Mutating a nanobody against a DUF6368 family protein

A tryptophan sits in a surface loop of the target, a DUF6368 family protein from Burkholderiales, just past a helix ending in leucine. The starting nanobody meets this region with its CDR2 and CDR3 loops. All structures and binding outcomes described here are computed predictions, and none comes from an assay.

Target sequence: MAGPSCSVLSPRARVSDELVDDLVRLVGHERDGNSFWVRDTRKVGGTYEGERRPFVLFSEPRDEVDLRAMKEALGWAPLQEIGLAAMCNDAKDHRILGEMALWLSEKLSGVVDLCGEIPELDGQAARVAYQAAAGHTAYISVADPEELRAWLASAAFRMVK

Starting nanobody: QVQLQESGGGLVQAGGSLRLSCAASGRTSILKITGWFRQAPGKEREFVAAVFLSDGVTYNADSVKGRFTISRDNAKNTVSLQMNSLKPEDTAVYYCAASSSNKYSEKAVDYWGQGTQVTVSS

The two are predicted to dock like this:
């Protein structure tokens, strides 16, 4: 991935395709398969309006070890998830990604897997251990909507590339 | 700022049923998830079931799936746990627990009740 990514995790057994369609419509009305473009995040509570920015929806099944680690940290296993990735790595792409992830997580009563560790969130957001390549332990940060909102407002804000 | 009061515990024969209730009072509007944990003698406290208060989505531990049903009544600020087909291994102190976040691990729970004993005899 050229830019940052995250996954919105939901305890619901089904995530409506209508919710993803609503997101894409609200932010720019342009989609081609799993690719879509963002021009304006204000209708999803964001602050961006400008040139269209390219994003990708993705879905990647989690193995059972990862699901157990998520269940331990969250108290529930994610039954559905929506993956989002920016195709560019500018500061605006990080903000757009965070704003869309926040909106989805609120709609789904879920959390956001930040797809990496954000040390500034230690002690607030959940931190999930997993086995990285070569067998060493790595960590990811998982934020609920209030934690992500606070992170978006931080001067240190970034998503993880 | 939130108080939780359990009721409905007791002694029941294996195969029987009990219904636990949890009444929440205080600043209940901040609560997002309410549910139940349990602790058997000599064991760590474990998750049983939870419900998201906004839309009623529920989540159960595998060990109780199909036997326990959690439900909510937001007008009364109560959450109930219907426990059917009880087994001796369900014997534990059951705690009502609530979170003001979308997380419900033991560390993420903000408010705990005092617990109610459930004993299932063989």
């Amino acid at each position: 991935m050229a830019g940052p990514s995250c996954s919105v995790l939901s305890p619901r057994a089904r995530v409506s395709d209508e919710l993803v369609d609503d997101l894409v419509r609200l932010v720019g009305h342009e989609r081609d398969g799993n690719s879509f473009w963002v021009r304006d995040t204000r209708k999803v509570g964001g602050t961006y309006e400008g040139e269209r920015r390219p994003f990708v929806l993705f879905s990647e099944p989690r193995d059972e070890v990862d699901l157990r680690a998520m269940k331990e940290a969250l108290g529930w296993a994610p039954l559905q998830e929506i993956g989002l990735a920016a195709m560019c790595n500018d500061a605006k792409d990080h903000r757009i990604l965070g704003e869309m992830a926040l909106w989805l997580s609120e709609k789904l009563s879920g959390v956001v897997d930040l797809c990496g560790e954000i040390p500034e969130l230690d002690g607030q957001a959940a931190r999930v251990a997993y086995q990285a390549a070569a067998g060493h332990t790595a960590y990811i940060s998982v934020a609920d909507p209030e934690e992500l909102r606070a992170w978006l407002a931080s001067a240190a804000f970034r998503m993880v590339k | 700022q939130v108080q939780l009061q359990e009721s409905g515990g007791g002694l029941v024969q294996a195969g029987g049923s009990l219904r636990l209730s949890c009444a929440a009072s205080g600043r209940t509007s901040i609560l997002k998830i309410t549910g139940w944990f349990r602790q058997a003698p000599g064991k760590e406290r474990e998750f049983v079931a939870a419900v998201f208060l906004s839309d009623g989505v529920t989540y159960n531990a595998d060990s109780v799936k199909g036997r326990f049903t959690i439900s909510r009544d937001n007008a009364k600020n109560t959450v109930s746990l219907q426990m059917n087909s009880l087994k001796p291994e369900d014997t534990a102190v059951y705690y009502c627990a609530a979170s003001s976040s979308n997380k419900y691990s033991e560390k993420a729970v903000d408010y705990w009740g005092q617990g109610t004993q459930v004993t299932v005899s063989s």

Residues are numbered sequentially along each chain, without an antibody numbering scheme. Each trial mutates the incumbent, the best design so far, and is compared with it.

Trial 1 makes F52V in CDR2, where Phe52 rests against the target's Pro11, Trp76 and Ser109. The variant is predicted to bind far worse, and no reliable pose emerges. Valine is hydrophobic too, but probably too short to span these separate loops as an aromatic ring can.

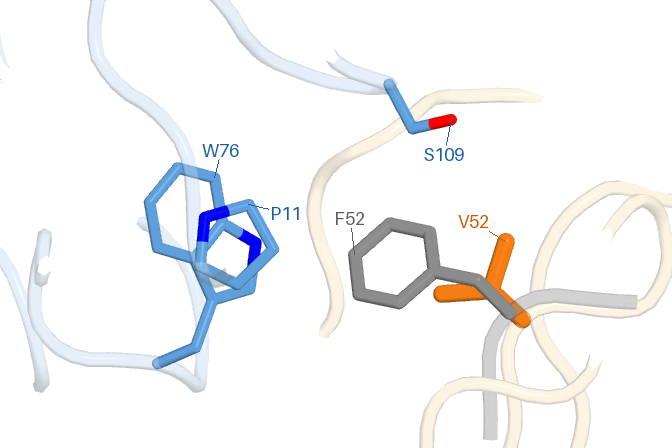
F52V beside the target's Pro11, Trp76 and Ser109, with the old side chain gray, the new one orange and target residues blue. Only one of the repeated predictions is pictured each time, with dashes for its possible hydrogen bonds; the text goes by what most predictions agree on, which may be fewer bonds.

Trial 2 tests S101Q in CDR3, replacing a serine that only grazes the target's Asp144. The calculation disfavors it and leaves its placement uncertain. So faint a contact explains little, though the serine might help shape the loop.

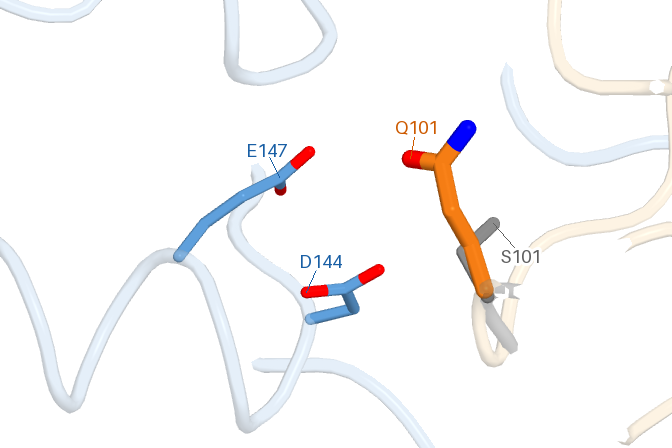
S101Q laid onto the incumbent's pose, near the target's Asp144 and Glu147.

Trial 3 combines N102Y/S105N in CDR3. The backbone of Asn102 hydrogen-bonds to the target's Trp76, and the residue also bonds to the Gly110 backbone and leans on Pro145. The binder's Ser105 bonds to the backbone of the target's Ala73 and Leu74. The pair comes out far behind in the prediction, without a dependable pose. Disrupted backbone recognition is plausible, but this trial cannot apportion the blame.

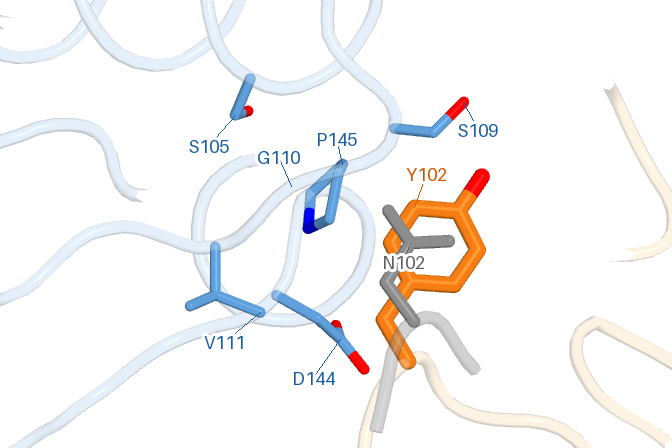
N102Y among the target's Ser109, Gly110, Val111, Asp144 and Pro145.

Trial 4 makes K32R in CDR1, where Lys32 brushes the target's Glu146. Predicted binding is about the same. Arg32 finds no lasting partner, although the binder's Asn102 gains a backbone hydrogen bond to the target's Asp144. This position seems too peripheral for a swap of positive side chains to matter. The starting design remains the incumbent.

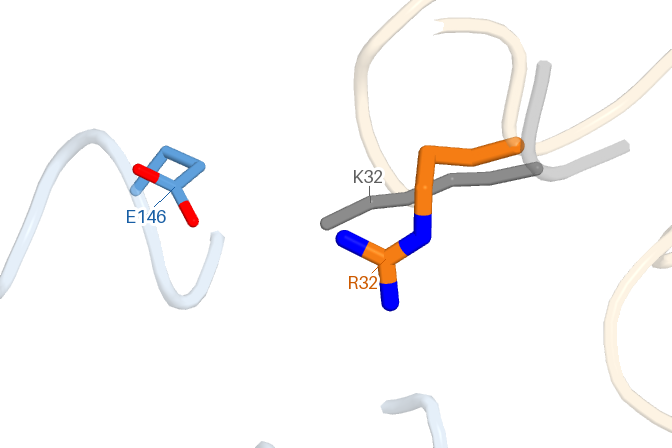
K32R near the target's Glu146.

Trial 5 tries S101V, again replacing the serine that skims the target's Asp144. This variant is a much poorer predicted binder and cannot be placed with confidence. Since both polar glutamine and branched, nonpolar valine fare badly, the loop may need serine's combination of small size and a hydroxyl.

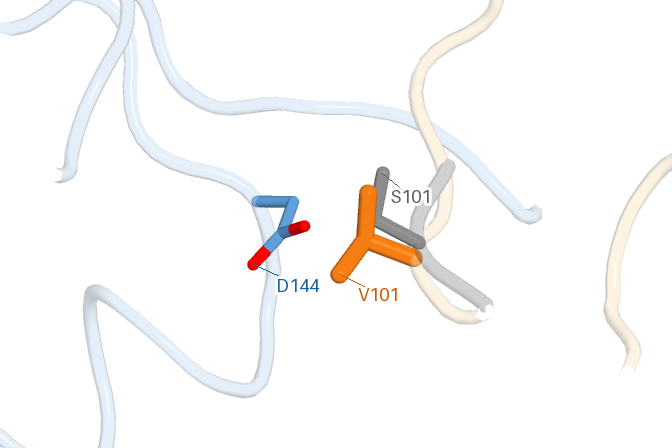
S101V laid onto the incumbent's pose, near the target's Asp144.

Trial 6 pairs F52A/K103R. Phe52 contacts the target's Pro11, Trp76 and Ser109, while Lys103 in CDR3 lies against Leu74 and forms salt bridges with Asp144 and Glu147. The pair is predicted to bind worse, with no trustworthy pose. Losing the ring is a likely cause given trial 1, but the arginine's own effect is unknown.

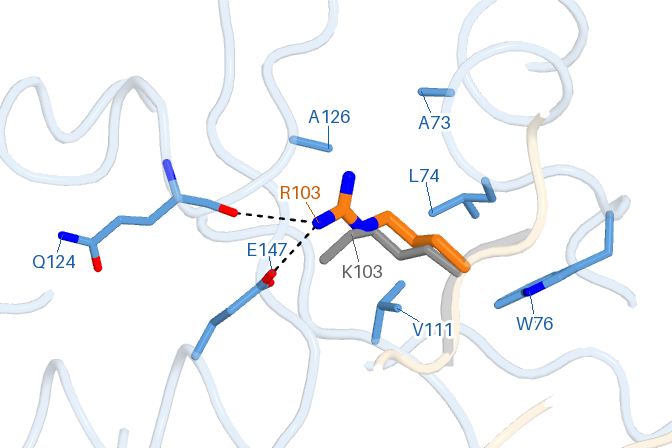
K103R with the target's Leu74, Trp76, Val111, Ala126 and Glu147.

Trial 7 makes Y59N in CDR2, where Tyr59 lies across the target's Lys71, Gly75 and Trp76. The calculation favors the mutation. Asn59 stays against Trp76 and hydrogen-bonds to the Gly75 backbone. Meanwhile, the binder's Asn102 gains a backbone bond to the target's Asp144, and Lys103 loses its salt bridge to that aspartate but reaches Ala126. Glycine leaves its backbone accessible, so a compact amide may suit this spot better than a ring. Y59N joins the incumbent.

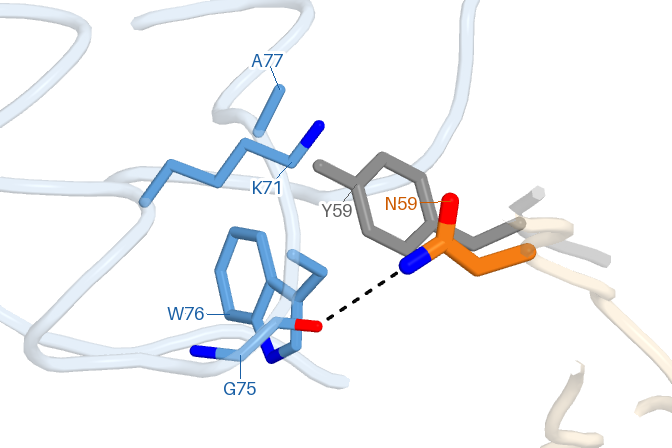
Y59N beside the target's Lys71, Gly75, Trp76 and Ala77.

Trial 8 introduces D55G/S101R. Asp55 in CDR2 forms a salt bridge with the target's Arg12, and Ser101 lightly touches Asp144. The combination is predicted to destabilize the complex. Gly55 makes no steady contact, whereas Arg101 lies along the target's Asp144, Glu146 and Glu147, pairing its charge with Asp144 and Glu147. The binder's Asn102 and Lys103 also shift, and the Asn102 backbone bond to Asp144 disappears. The new salt bridges apparently do not repay the losses, although the two mutations cannot be judged separately.

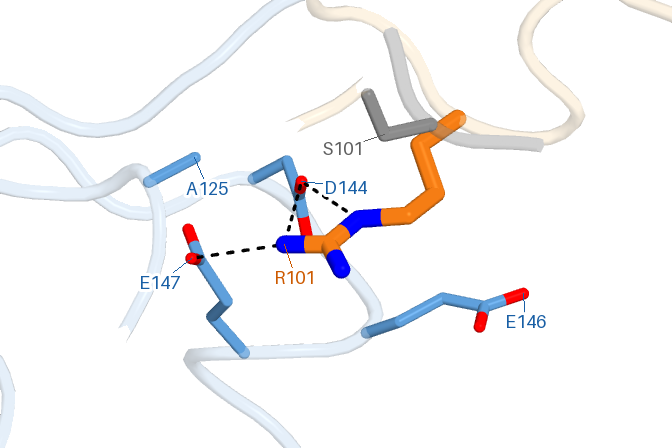
S101R facing the target's Asp144, Glu146 and Glu147.

Trial 9 makes N102F. Asn102 now bonds through its backbone to the target's Trp76 and Asp144, and also bonds to the Gly110 backbone. The variant comes out behind in the prediction. Phe102 keeps the first two bonds and presses against Ser109, Asp144 and Pro145, but loses the link to Gly110. That polar link seems worth more than added bulk, which also fits the result with tyrosine in trial 3.

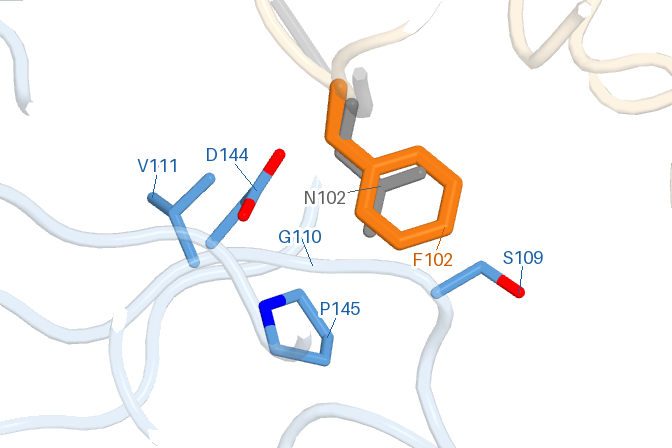
N102F among the target's Ser109, Gly110, Val111, Asp144 and Pro145.

Trial 10 tests K103Y. Lys103 touches the target's Leu74 and Ala126 and has a salt bridge to Glu147. The variant is predicted to bind far better. Tyr103 settles against Leu74, Val111, Val142, Asp144 and Glu147, hydrogen-bonding to Glu147 and the Asp144 backbone. Elsewhere, the binder's Ser54 gains a bond to the target's Ser109, and Asn102 meets Pro145 again. The site resembles a hydrophobic pocket with an acidic rim, and tyrosine probably serves both parts, with a ring to fill it and a hydroxyl to bond. The incumbent now carries Y59N/K103Y.

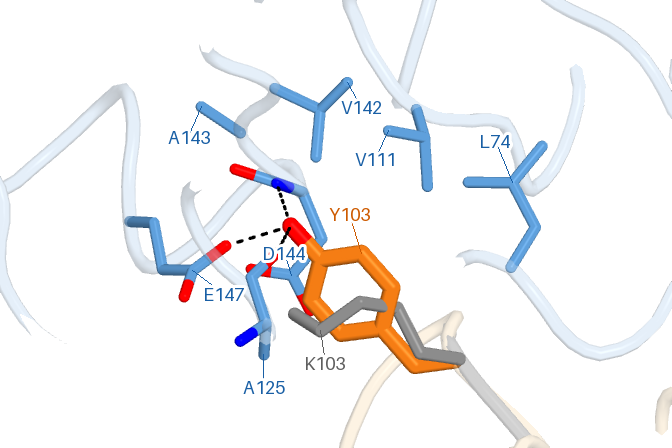
K103Y with the target's Leu74, Val111, Val142, Asp144 and Glu147.

Trial 11 combines N59L/S101A. Asn59 bonds to the target's Gly75 backbone and touches Trp76, while Ser101 has only a glancing contact with Asp144. The calculation strongly disfavors the pair and yields no convincing pose. Both mutations remove hydrogen-bonding groups, and either or both could be responsible.

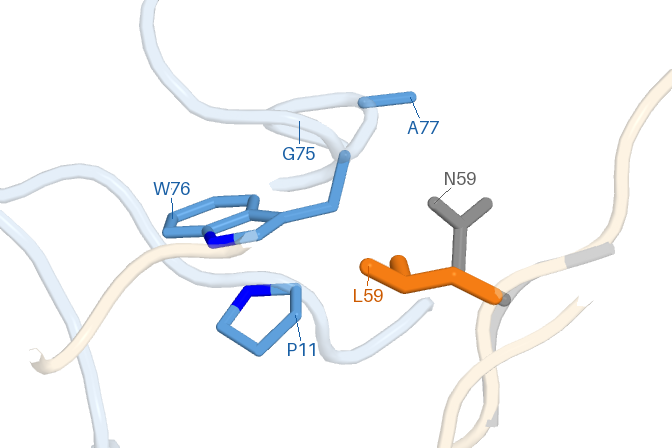
N59L laid onto the incumbent's pose, near the target's Pro11, Gly75, Trp76 and Ala77.

Trial 12 makes S105N alone. The binder's Ser105 now only skirts the target's stretch from Glu72 to Gly75. Predicted binding is essentially unchanged, even though Asn105 bonds to the backbone of Glu72 and Ala73. Such bonds may merely replace bonds to water, so the serine stays. This tolerance points toward N102Y as the problem in trial 3, although the background differs.

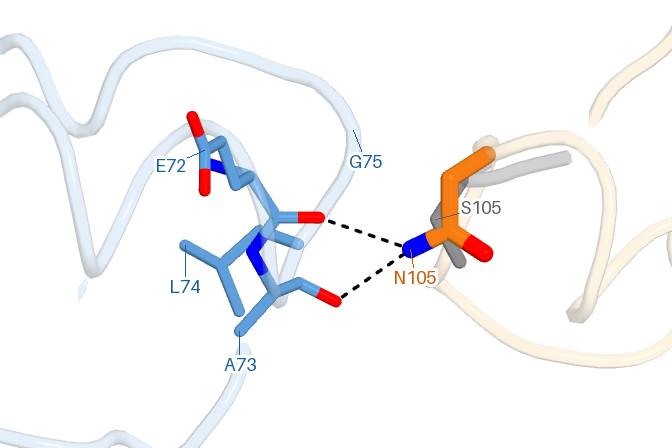
S105N beside the target's Glu72, Ala73, Leu74 and Gly75.

Trial 13 introduces S54K/V109I. Ser54 in CDR2 hydrogen-bonds to the target's Ser109, while the binder's Val109 in CDR3 has no persistent target contact. The variant is a better predicted binder. Lys54 bonds to the backbone of the target's Glu106, and Ile109 likewise makes no lasting contact. Lysine's reach may help, or isoleucine may support the loop from within, but neither is tested alone. Both pass into the incumbent.

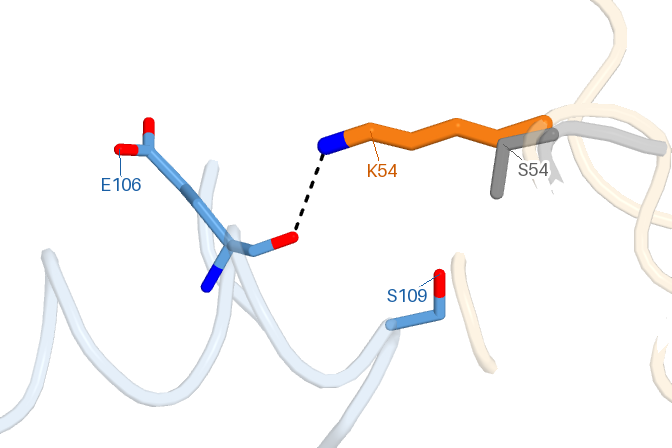
S54K near the target's Glu106 and Ser109.

Trial 14 repeats S105N on this new incumbent, whose Ser105 still just brushes the target's Glu72 through Gly75. The prediction again puts the two about level. Asn105 bonds to the Ala73 backbone, apparently to little benefit, and is not kept.

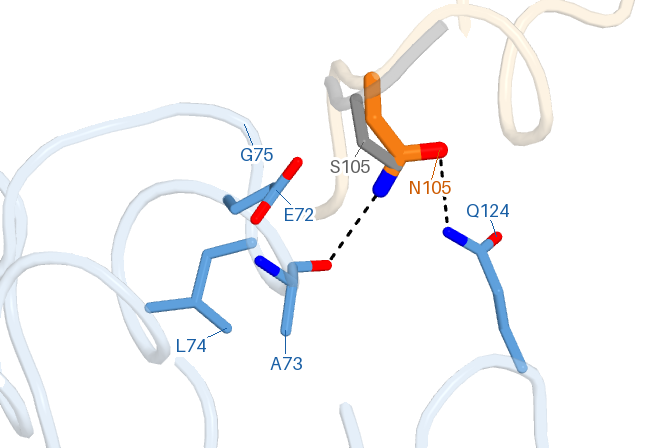
S105N with the target's Glu72, Ala73, Leu74, Gly75 and Gln124.

Trial 15 makes Y104L in CDR3, where Tyr104 shares a backbone-to-backbone hydrogen bond with the target's Leu74. The mutation is predicted to destabilize the complex greatly. Leu104 keeps that bond and adds contact with Gly75, so the contacts do not explain the loss. The tyrosine ring may brace CDR3 itself.

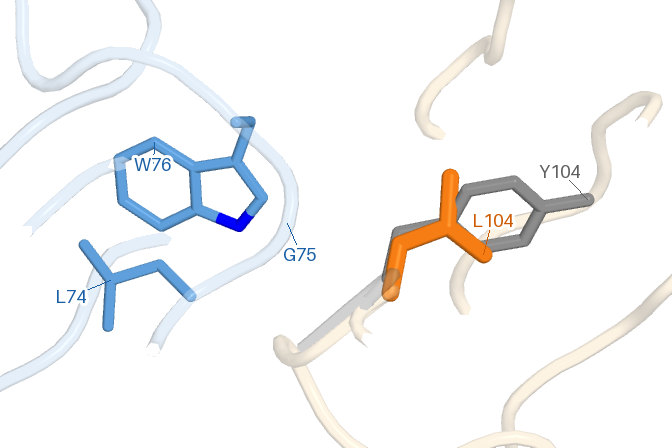
Y104L beside the target's Leu74, Gly75 and Trp76.

The best design overall is the one from trial 13, carrying S54K/Y59N/K103Y/V109I. It is predicted to bind far better than the starting nanobody, and its interface is modelled with confidence.

Final nanobody: QVQLQESGGGLVQAGGSLRLSCAASGRTSILKITGWFRQAPGKEREFVAAVFLKDGVTNNADSVKGRFTISRDNAKNTVSLQMNSLKPEDTAVYYCAASSSNYYSEKAIDYWGQGTQVTVSS

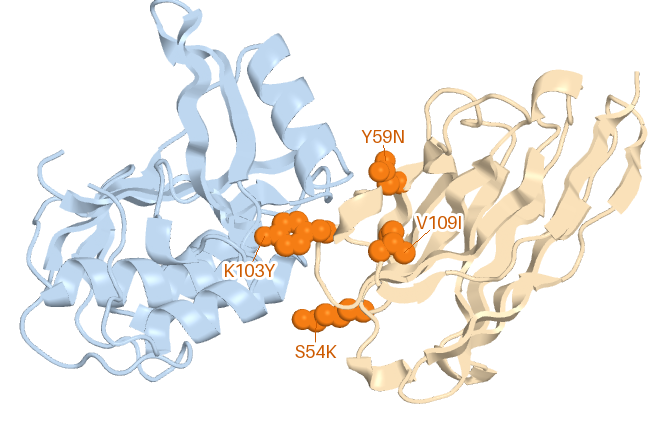
The final complex, with the target pale blue, the binder pale orange and side chains that differ from the start as orange spheres.

The predictions favor a binder that combines aromatic packing with hydrogen bonds to the target's backbone. The largest predicted gain comes from tyrosine at binder position 103, lying between the target's Leu74, Val111 and Val142 and its acidic Asp144 and Glu147. Beside it, the calculation prefers the small amide of Asn102, which reaches the target's Gly110, and the ring of Tyr104, whose backbone pairs with Leu74.

In CDR2, the predictions favor Phe52 against the target's Pro11 and Trp76, and the favored designs keep Asp55 and Val57 against Arg12. Asparagine is preferred to tyrosine at binder position 59, although its contacts are not prominent in the final model. Lys54 and Ile109 are supported only as a pair.

The calculations argue against shrinking the binder's Phe52, putting a ring at 102, exchanging Tyr104 for leucine or replacing Ser101, while the swaps tried at 32 and 105 alone make little difference. Extra contacts do not guarantee better predicted binding here, and a side chain that hardly meets the target can still matter.